# Side-chain substitutions in a nanobody against a DUF2218 protein

The site on this DUF2218 domain-containing protein from Actinomycetes posed a mixed chemical problem. Glutamate-rich loops and an arginine-bearing helix lay beside a strand with small aliphatic and aromatic side chains. A binder had to accommodate both signs of charge, cover nonpolar surface and compensate for the water lost by any polar group it buried.

The binder was a 121-residue nanobody (VHH). All structures and binding effects described here were computed, and experiments would be needed to confirm them.

Target sequence: MLQPMDGIMTSTAHVTSDRPMRYGKQLASHFSHKIEASWNKDSATGTAVFPIADTSDSVRCDMSADEGQLVLVLNGPAEHIGQFEEIVARHLLRFAKPGELEVTFVRDNGESSAFVYEEE

Starting nanobody: QVQLQESGGGLVQPGGSLRLSCAASGFTVSMAAMSWVRQAPGEGREWVSFILSKTGITLYADSVKGRFTIARDNVKNTLYLLMDSLKSDDTAVYYCAKVKGRAGMNDPGYWGQGTQVTVSS

Computed backbone of the complex, before any changes:
Amino acid sequence: MLQPMDGIMTSTAHVTSDRPMRYGKQLASHFSHKIEASWNKDSATGTAVFPIADTSDSVRCDMSADEGQLVLVLNGPAEHIGQFEEIVARHLLRFAKPGELEVTFVRDNGESSAFVYEEE
Amino acid sequence: QVQLQESGGGLVQPGGSLRLSCAASGFTVSMAAMSWVRQAPGEGREWVSFILSKTGITLYADSVKGRFTIARDNVKNTLYLLMDSLKSDDTAVYYCAKVKGRAGMNDPGYWGQGTQVTVSS
Repeated sequence: MLQPMDGIMTSTAHVTSDRPMRYGKQLASHFSHKIEASWNKDSATGTAVFPIADTSDSVRCDMSADEGQLVLVLNGPAEHIGQFEEIVARHLLRFAKPGELEVTFVRDNGESSAFVYEEE
Repeated sequence: QVQLQESGGGLVQPGGSLRLSCAASGFTVSMAAMSWVRQAPGEGREWVSFILSKTGITLYADSVKGRFTIARDNVKNTLYLLMDSLKSDDTAVYYCAKVKGRAGMNDPGYWGQGTQVTVSS
């Protein structure tokens, strides 16, 4: 089993949803206004590439719709991965109703982060 | 009106066990994302554990993994923190918290009054 590359982290979320295709497309379309991002409806996959300010590095988000879930895979410098977990999760949650989605990212090293939208 | 009341804290020897309870009113515990947060004397608040409302997935801070368990009792509308293998570093006031709005597991929300856990020989 490969350990994470030095300085590079992978973080994965499996977001349970009735509408994973819709959310994936909506998320990619939203990001495409500012960054390189796209959605392929035939393969039910998409990508977004987030440049890291003042560097030549980026964090890549690969999106795929499976039956019953949207899978989000972030890959990039470990010190920036948390920032983009939050960006992706919070943007996805804007498209959802309260209680509809929960986003849990699990990193290569076992660390986790979770994001939700709850009624007040 | 959301209300949270913690109980079950106390003095315990290292290696000991405690069960903390958080009685909730104004919402249904099984329908809410909730957390335990602790604050040691002179320290900031440290997130301890989180439970997701929809999936029931549980998350733990590295410092407590394998020793603490978060659980819900829907009949009593109560959140629990089962603490085993307690260490002196676990000494803190423990707060039950409920997520409010769009939030990550570390975000502030609704809070209880806290219960003191003291681990000393």

Each mutant was made from, and compared with, the template, meaning the best design up to that point. Residues were numbered sequentially along each chain, without an antibody numbering scheme. All substitutions were in the nanobody.

## G101A + A103Y

The CDR3 double mutant G101A + A103Y was predicted to weaken binding greatly. In the template, the backbones of G101 and A103 were hydrogen-bonded to the backbones of target E118 and V116, respectively. The mutant could not be placed reliably on the target. Added bulk may have obstructed this close main-chain approach, but the pair alone could not show which substitution was responsible. The starting design remained the template.

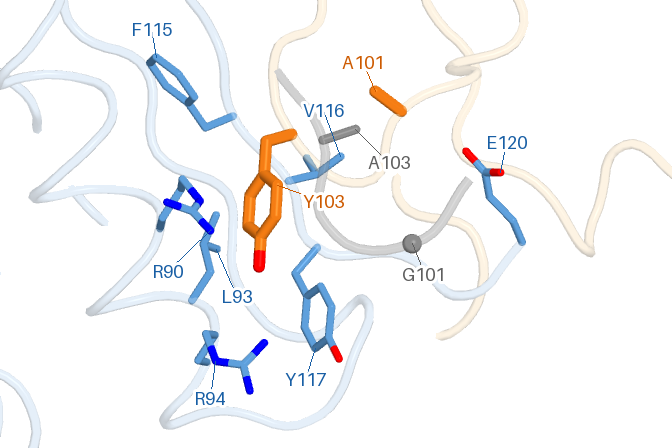
G101A + A103Y, with old side chains in gray, new ones in orange and target residues, including R90, V116 and Y117, in blue. In every panel, a dashed line is a polar contact in that particular model; the discussion ignores those that don't recur across predictions.

## M105R

M105R, also in CDR3, was far inferior by the score and was dropped. The methionine had rested against target S113 and A114 while its backbone bonded to that of A114. No dependable complex emerged for the mutant. Arginine is long and flexible like methionine, but its charged tip is costly to strip of water, which plausibly made it a poor match for these small, uncharged residues.

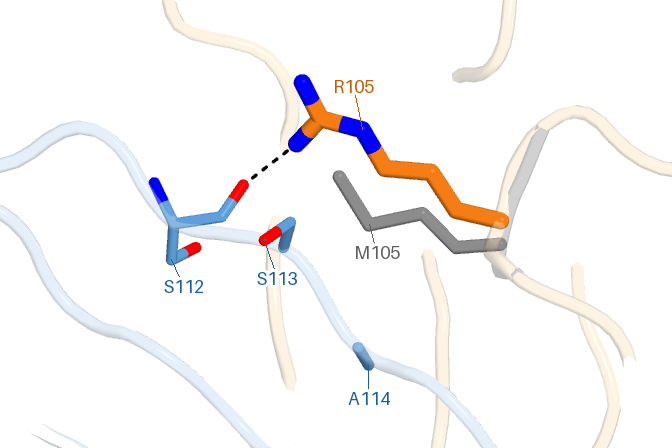
M105R beside target S112, S113 and A114.

## A33K

With A33K in CDR1, the nanobody was expected to be a much weaker binder, and the template kept alanine. A33 had touched target V116 and made a backbone hydrogen bond to target E118. Although a nearby glutamate might seem to invite lysine, the mutant had no well-defined binding geometry. One reading was that a position held this close to the target suited a short side chain.

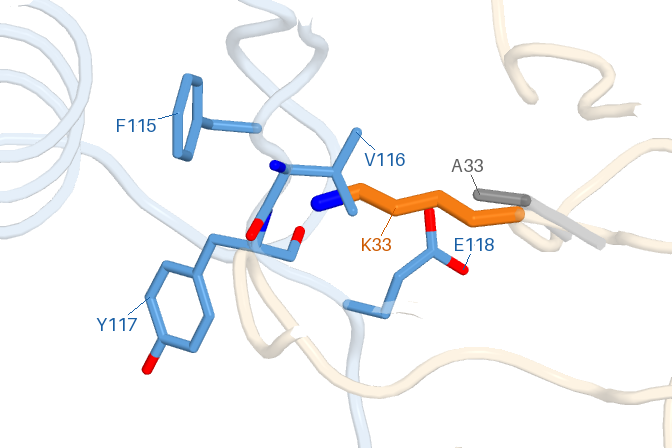
A33K overlaid on the template's pose, with target F115, V116, Y117 and E118.

## L52R + D107V

Combining L52R in CDR2 with D107V in CDR3 gave a mutant far inferior by the score, and neither substitution was kept. L52 had lain against target E102, and D107 had formed a salt bridge with target R90. Valine could not preserve that charge pair, and the modelled complex was too uncertain to show whether the new arginine reached the glutamate. Either substitution, or both, could have caused the loss.

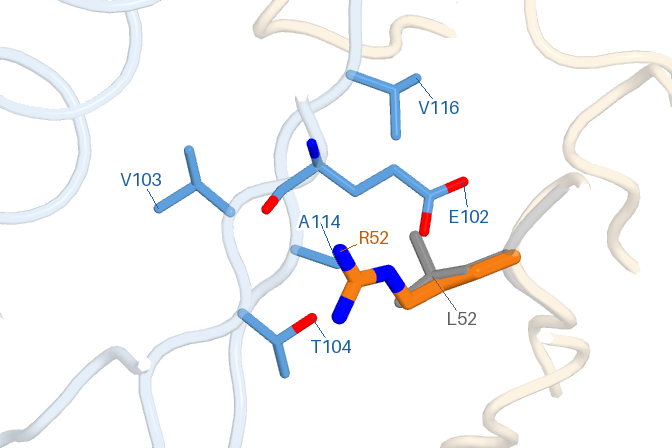
L52R superimposed on the template's pose, near target E102, T104, A114 and V116.

## F50Y

The CDR2 substitution F50Y was predicted to weaken binding sharply and was set aside. F50 had made a nonpolar contact with target A114, whereas the tyrosine mutant had no trustworthy placement. The only chemical difference was a hydroxyl group, which may have lacked either room or a hydrogen-bond partner beside the target's methyl group.

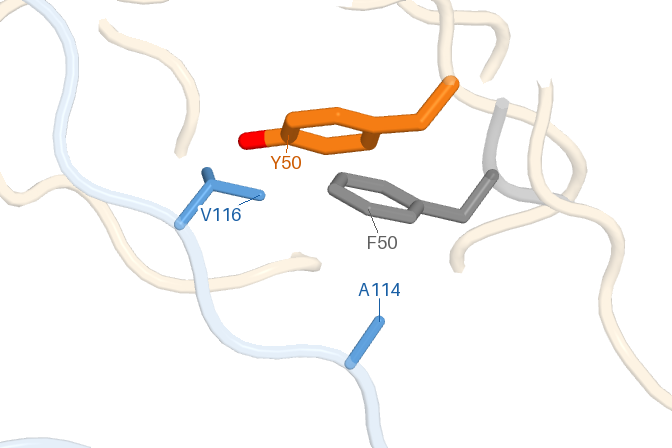
F50Y with target A114 and V116.

## G101A

On its own, G101A was far inferior by the score, so glycine stayed. The backbone bond from G101 to target E118 could no longer be assessed, because the mutant's position was unresolved. This substitution was thus enough to cause a large loss without A103Y. Glycine allows close approaches and backbone angles that even a methyl group hinders, and either property could have mattered.

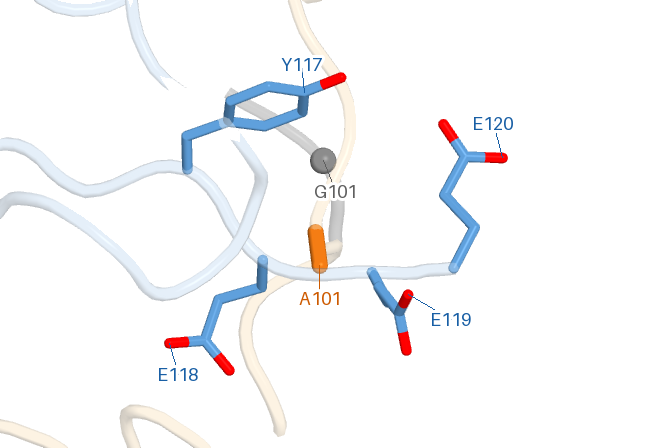
G101A laid onto the template's pose, alongside target Y117, E118, E119 and E120.

## G101L

G101L was expected to give a much weaker binder and was not retained. Where glycine had paired with the main chain of target E118, leucine yielded no credible bound arrangement. Its larger hydrophobic surface apparently did not make up for the loss of glycine's compactness or flexibility.

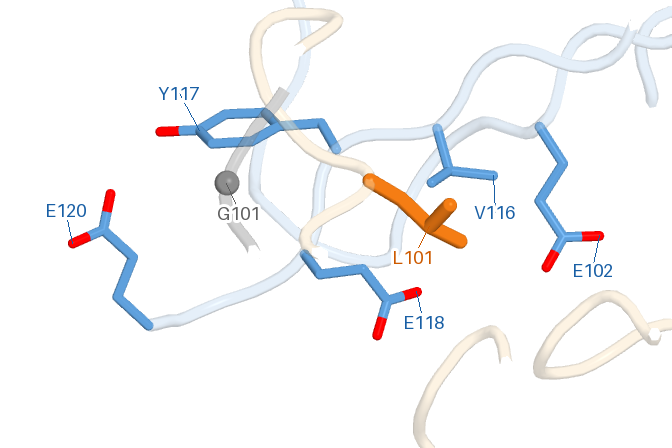
G101L overlaid on the template's pose, with target E102, V116, Y117 and E118.

## A103Y

Taken alone, A103Y was predicted to weaken binding severely, leaving the template unchanged. A103 had been bonded backbone to backbone with target V116, and the mutant could not be positioned with confidence. Each half of the G101A + A103Y pair was therefore damaging by itself. Here, a phenol ring may have been hard to accommodate next to the paired main chains.

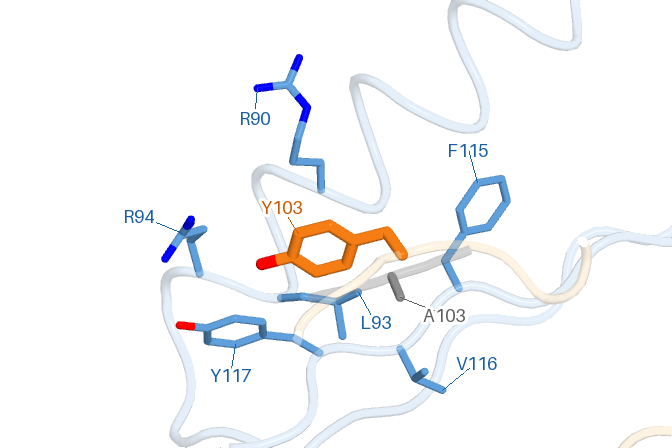
A103Y among target R90, L93, R94, F115, V116 and Y117.

## A103I

The A103I mutant was far inferior by the score and was discarded. It gave no reliable structure in which to look for alanine's backbone bond to target V116. Since a branched aliphatic residue fared poorly just as an aromatic one had, size seemed a likelier common cause than anything peculiar to tyrosine.

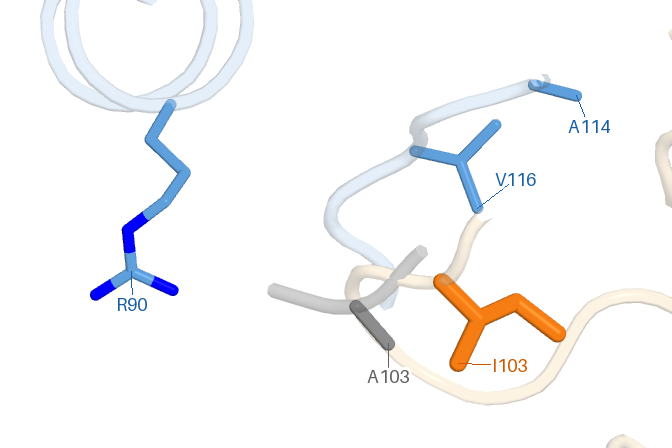
A103I near target R90, A114 and V116.

## V99A + R102T

The CDR3 pair V99A + R102T was predicted to strengthen binding and became the template. V99 had contacted target V116 and E118, while the smaller A99 reached only E118. Binder T102 preserved the arginine's backbone bond to target R90 and its contact with target Y117. It also added another hydrogen bond to R90 and leaned against target R94.

Removing a positive charge from beside the target's arginines was a plausible benefit, although neither substitution was tested alone. Elsewhere, binder L59 lost contact with target T104 and S112. Binder D62 was no longer close to the like charge of target E111, but binder D107 came near that of target E86.

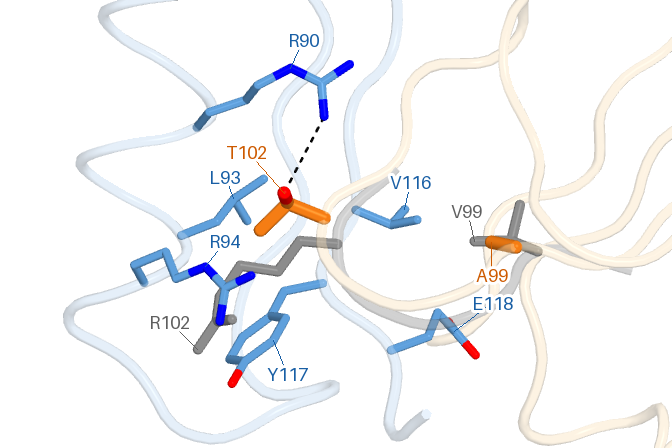
V99A + R102T with target R90, R94, V116, Y117 and E118.

## S53P

S53P in CDR2 was superior by the score and was carried forward. Serine had hydrogen-bonded to target E102 and E118, with its backbone also engaging E102. Proline gave up those bonds and simply sat against E102. Binder L59 regained target S112, while binder A99 and T102 lost their contacts with target E118 and R94, respectively.

These contacts did not readily explain the gain. Proline's ring restricts the backbone, so it may have held CDR2 in a shape suited to the site.

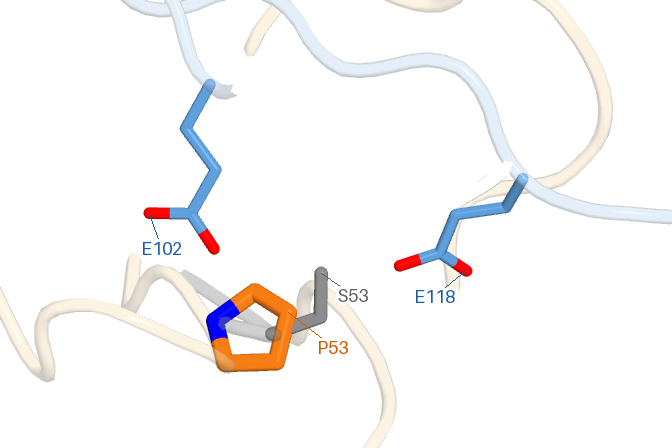
S53P next to target E102 and E118.

## T55S

The T55S mutant, again in CDR2, was expected to be a stronger binder and took over as the template. Threonine and serine both hydrogen-bonded to target E102 through backbone and side chain. The substitution removed a methyl group while preserving the hydroxyl that suited the carboxylate, and the unchanged contacts left the improvement unexplained.

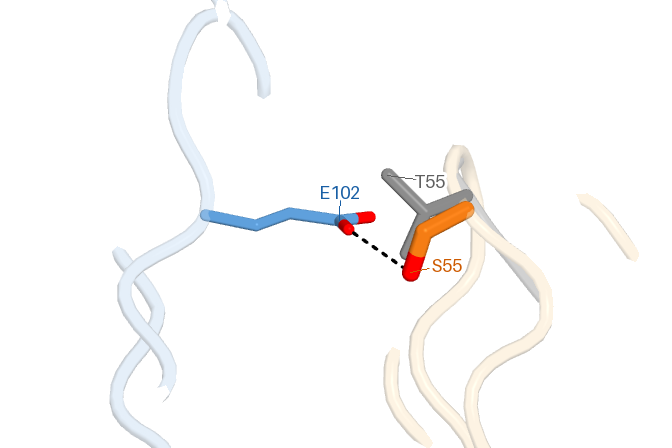
T55S beside target E102.

## G104S

G104S in CDR3 was inferior by the score and was not adopted. Glycine had only grazed target R90, A114 and F115. Serine made firmer contact with F115, but binder L52 lost its contact with target A114, and the salt bridge from binder D107 to target R90 disappeared. A side chain here may have shifted the fit enough for losses elsewhere to outweigh the local gain.

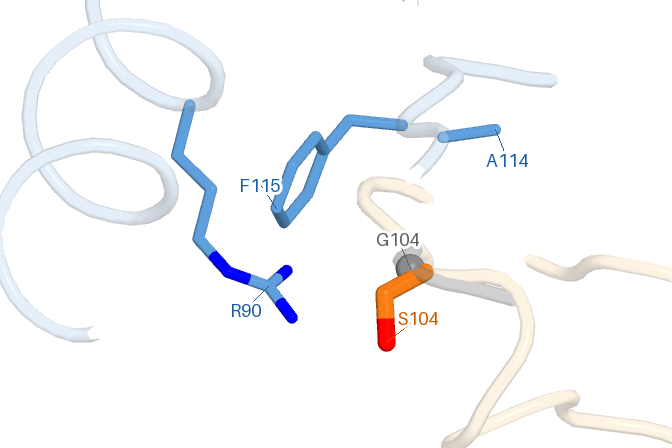
G104S with target R90, A114 and F115.

## I57S + A103Y

Together, I57S in CDR2 and A103Y in CDR3 were predicted to weaken binding, so the template stood. I57 had brushed target T104, and serine made no consistent contact. Binder Y103 kept the backbone bond to target V116 and also pressed against that residue, while binder L59 gained contact with target A114.

Tyrosine could therefore fit in this background, which argued against an absolute size limit at position 103. It may still have carried a cost, but the contacts did not account for the decline, and its share could not be separated from that of I57S.

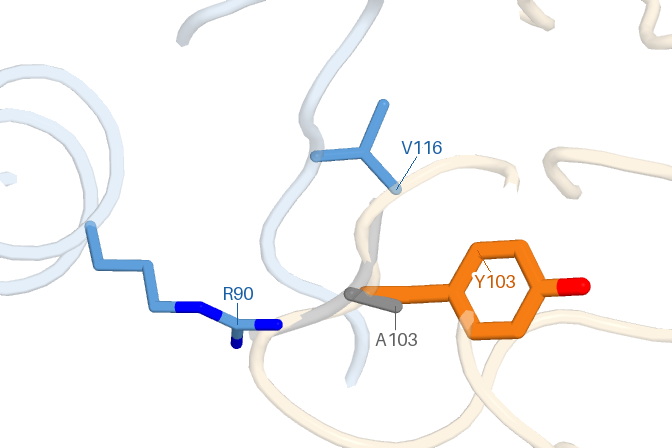
A103Y near target R90 and V116.

## G101Y

With G101Y, the nanobody was expected to be a far weaker binder, and glycine was again retained. The template's main-chain bond to target E118 gave way to an indeterminate complex. Alanine, leucine and tyrosine had now all fared badly here, suggesting that the position depended on having no side chain.

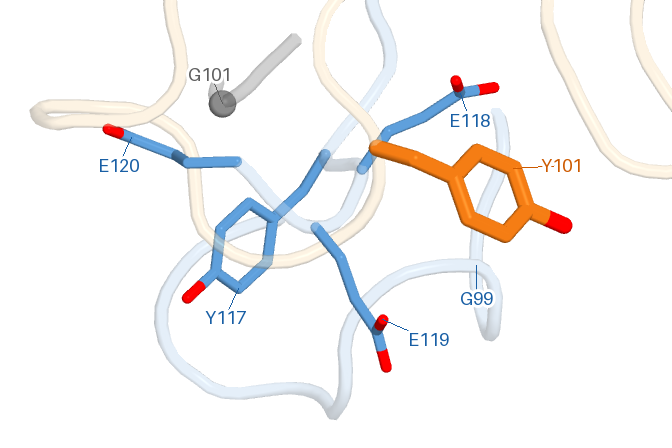
G101Y superimposed on the template's pose, with target G99, Y117, E118, E119 and E120.

## S55K

S55K was far inferior by the score and was rejected. Serine had engaged target E102 with both its backbone and its hydroxyl, whereas the lysine mutant could not be docked convincingly. Lysine offered an opposite charge, but at the end of a much longer chain. The site appeared to favor a short hydrogen-bond donor, which both serine and threonine supplied.

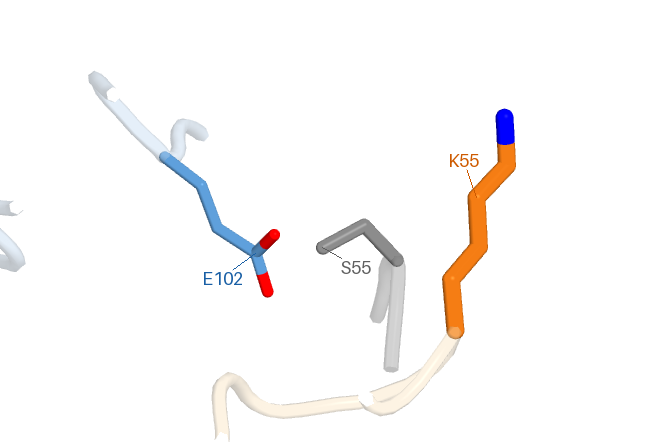
S55K laid onto the template's pose, beside target E102.

## A32S + T102M

Pairing A32S in CDR1 with T102M in CDR3 was predicted to strengthen binding, and both entered the template. Binder position 32 made only marginal contact with target E118 before and after. In the preceding template, binder T102 had retained just its backbone bond to target R90. Methionine kept that bond and spread across target R90, L93, R94 and Y117.

A flexible, uncharged side chain suited a patch formed by leucine, tyrosine and the aliphatic stems of arginines. The contacts thus suggested a contribution from M102, but without the single mutants the gain belonged to the pair.

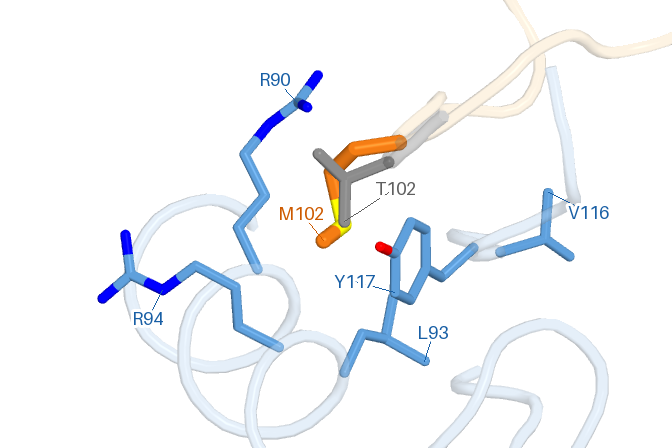
T102M among target R90, L93, R94, V116 and Y117.

## A33K + G104K

The double mutant A33K + G104K was expected to be a much weaker binder and was not carried forward. Binder K33 preserved alanine's contact with target V116 and its backbone bond to target E118. Binder K104 replaced glycine's glancing contacts with a salt bridge to target E86 and packing against target F115. Binder K54 also gained packing against target E100, but binder M102 lost its backbone bond to target R90.

The new contacts may have come at the price of a distorted CDR3 or the partial burial of charge. Neither lysine could be singled out, since A33K alone and a serine at position 104 had both been unfavorable earlier.

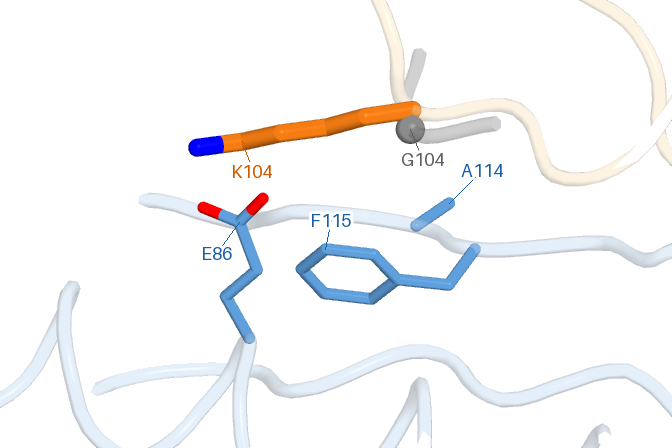
G104K with target E86, A114 and F115.

## The resulting design

The best design overall carried A32S + S53P + T55S + V99A + R102M relative to the start. It was far superior to the starting nanobody by the score, and its interface was predicted with confidence.

Final nanobody: QVQLQESGGGLVQPGGSLRLSCAASGFTVSMSAMSWVRQAPGEGREWVSFILPKSGITLYADSVKGRFTIARDNVKNTLYLLMDSLKSDDTAVYYCAKAKGMAGMNDPGYWGQGTQVTVSS

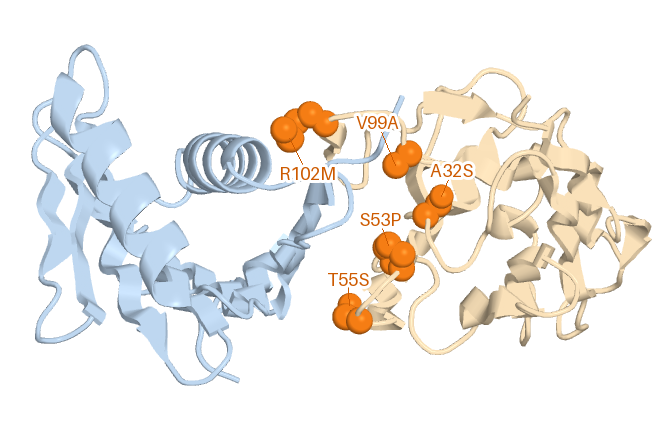
The whole final complex, with the target in pale blue, the binder in pale orange and side chains that differ from the start as orange spheres.

## What the target wanted from a binder

The predictions favored a CDR3 that paired its main chain with the target's, through binder G101, A103 and M105 opposite target E118, V116 and A114. This stretch did best with glycine at 101 and 104, alanine at 103 and methionine over arginine at 105. At binder position 102, the best design had an uncharged, flexible methionine covering target R90, L93, R94 and Y117. Its salt bridges ran from binder D107 to target R90 and from binder K98 to target E118.

Around target E102, the predictions favored a CDR2 with proline at 53 and a small hydroxyl side chain at 55, alongside packing from L52 and a backbone bond from K54. Binder F50, A33 and L59 supplied nonpolar side chains against target A114, V116 and S112, respectively.

The changes predicted to weaken binding were chiefly added bulk at binder positions 101, 103 and 104, a hydroxyl on F50, and long cationic side chains at 33, 55 and 105. Despite the target's many glutamates, every mutant that introduced lysine or arginine was inferior by the score, which suggested that close backbone fit mattered more here than added positive charge.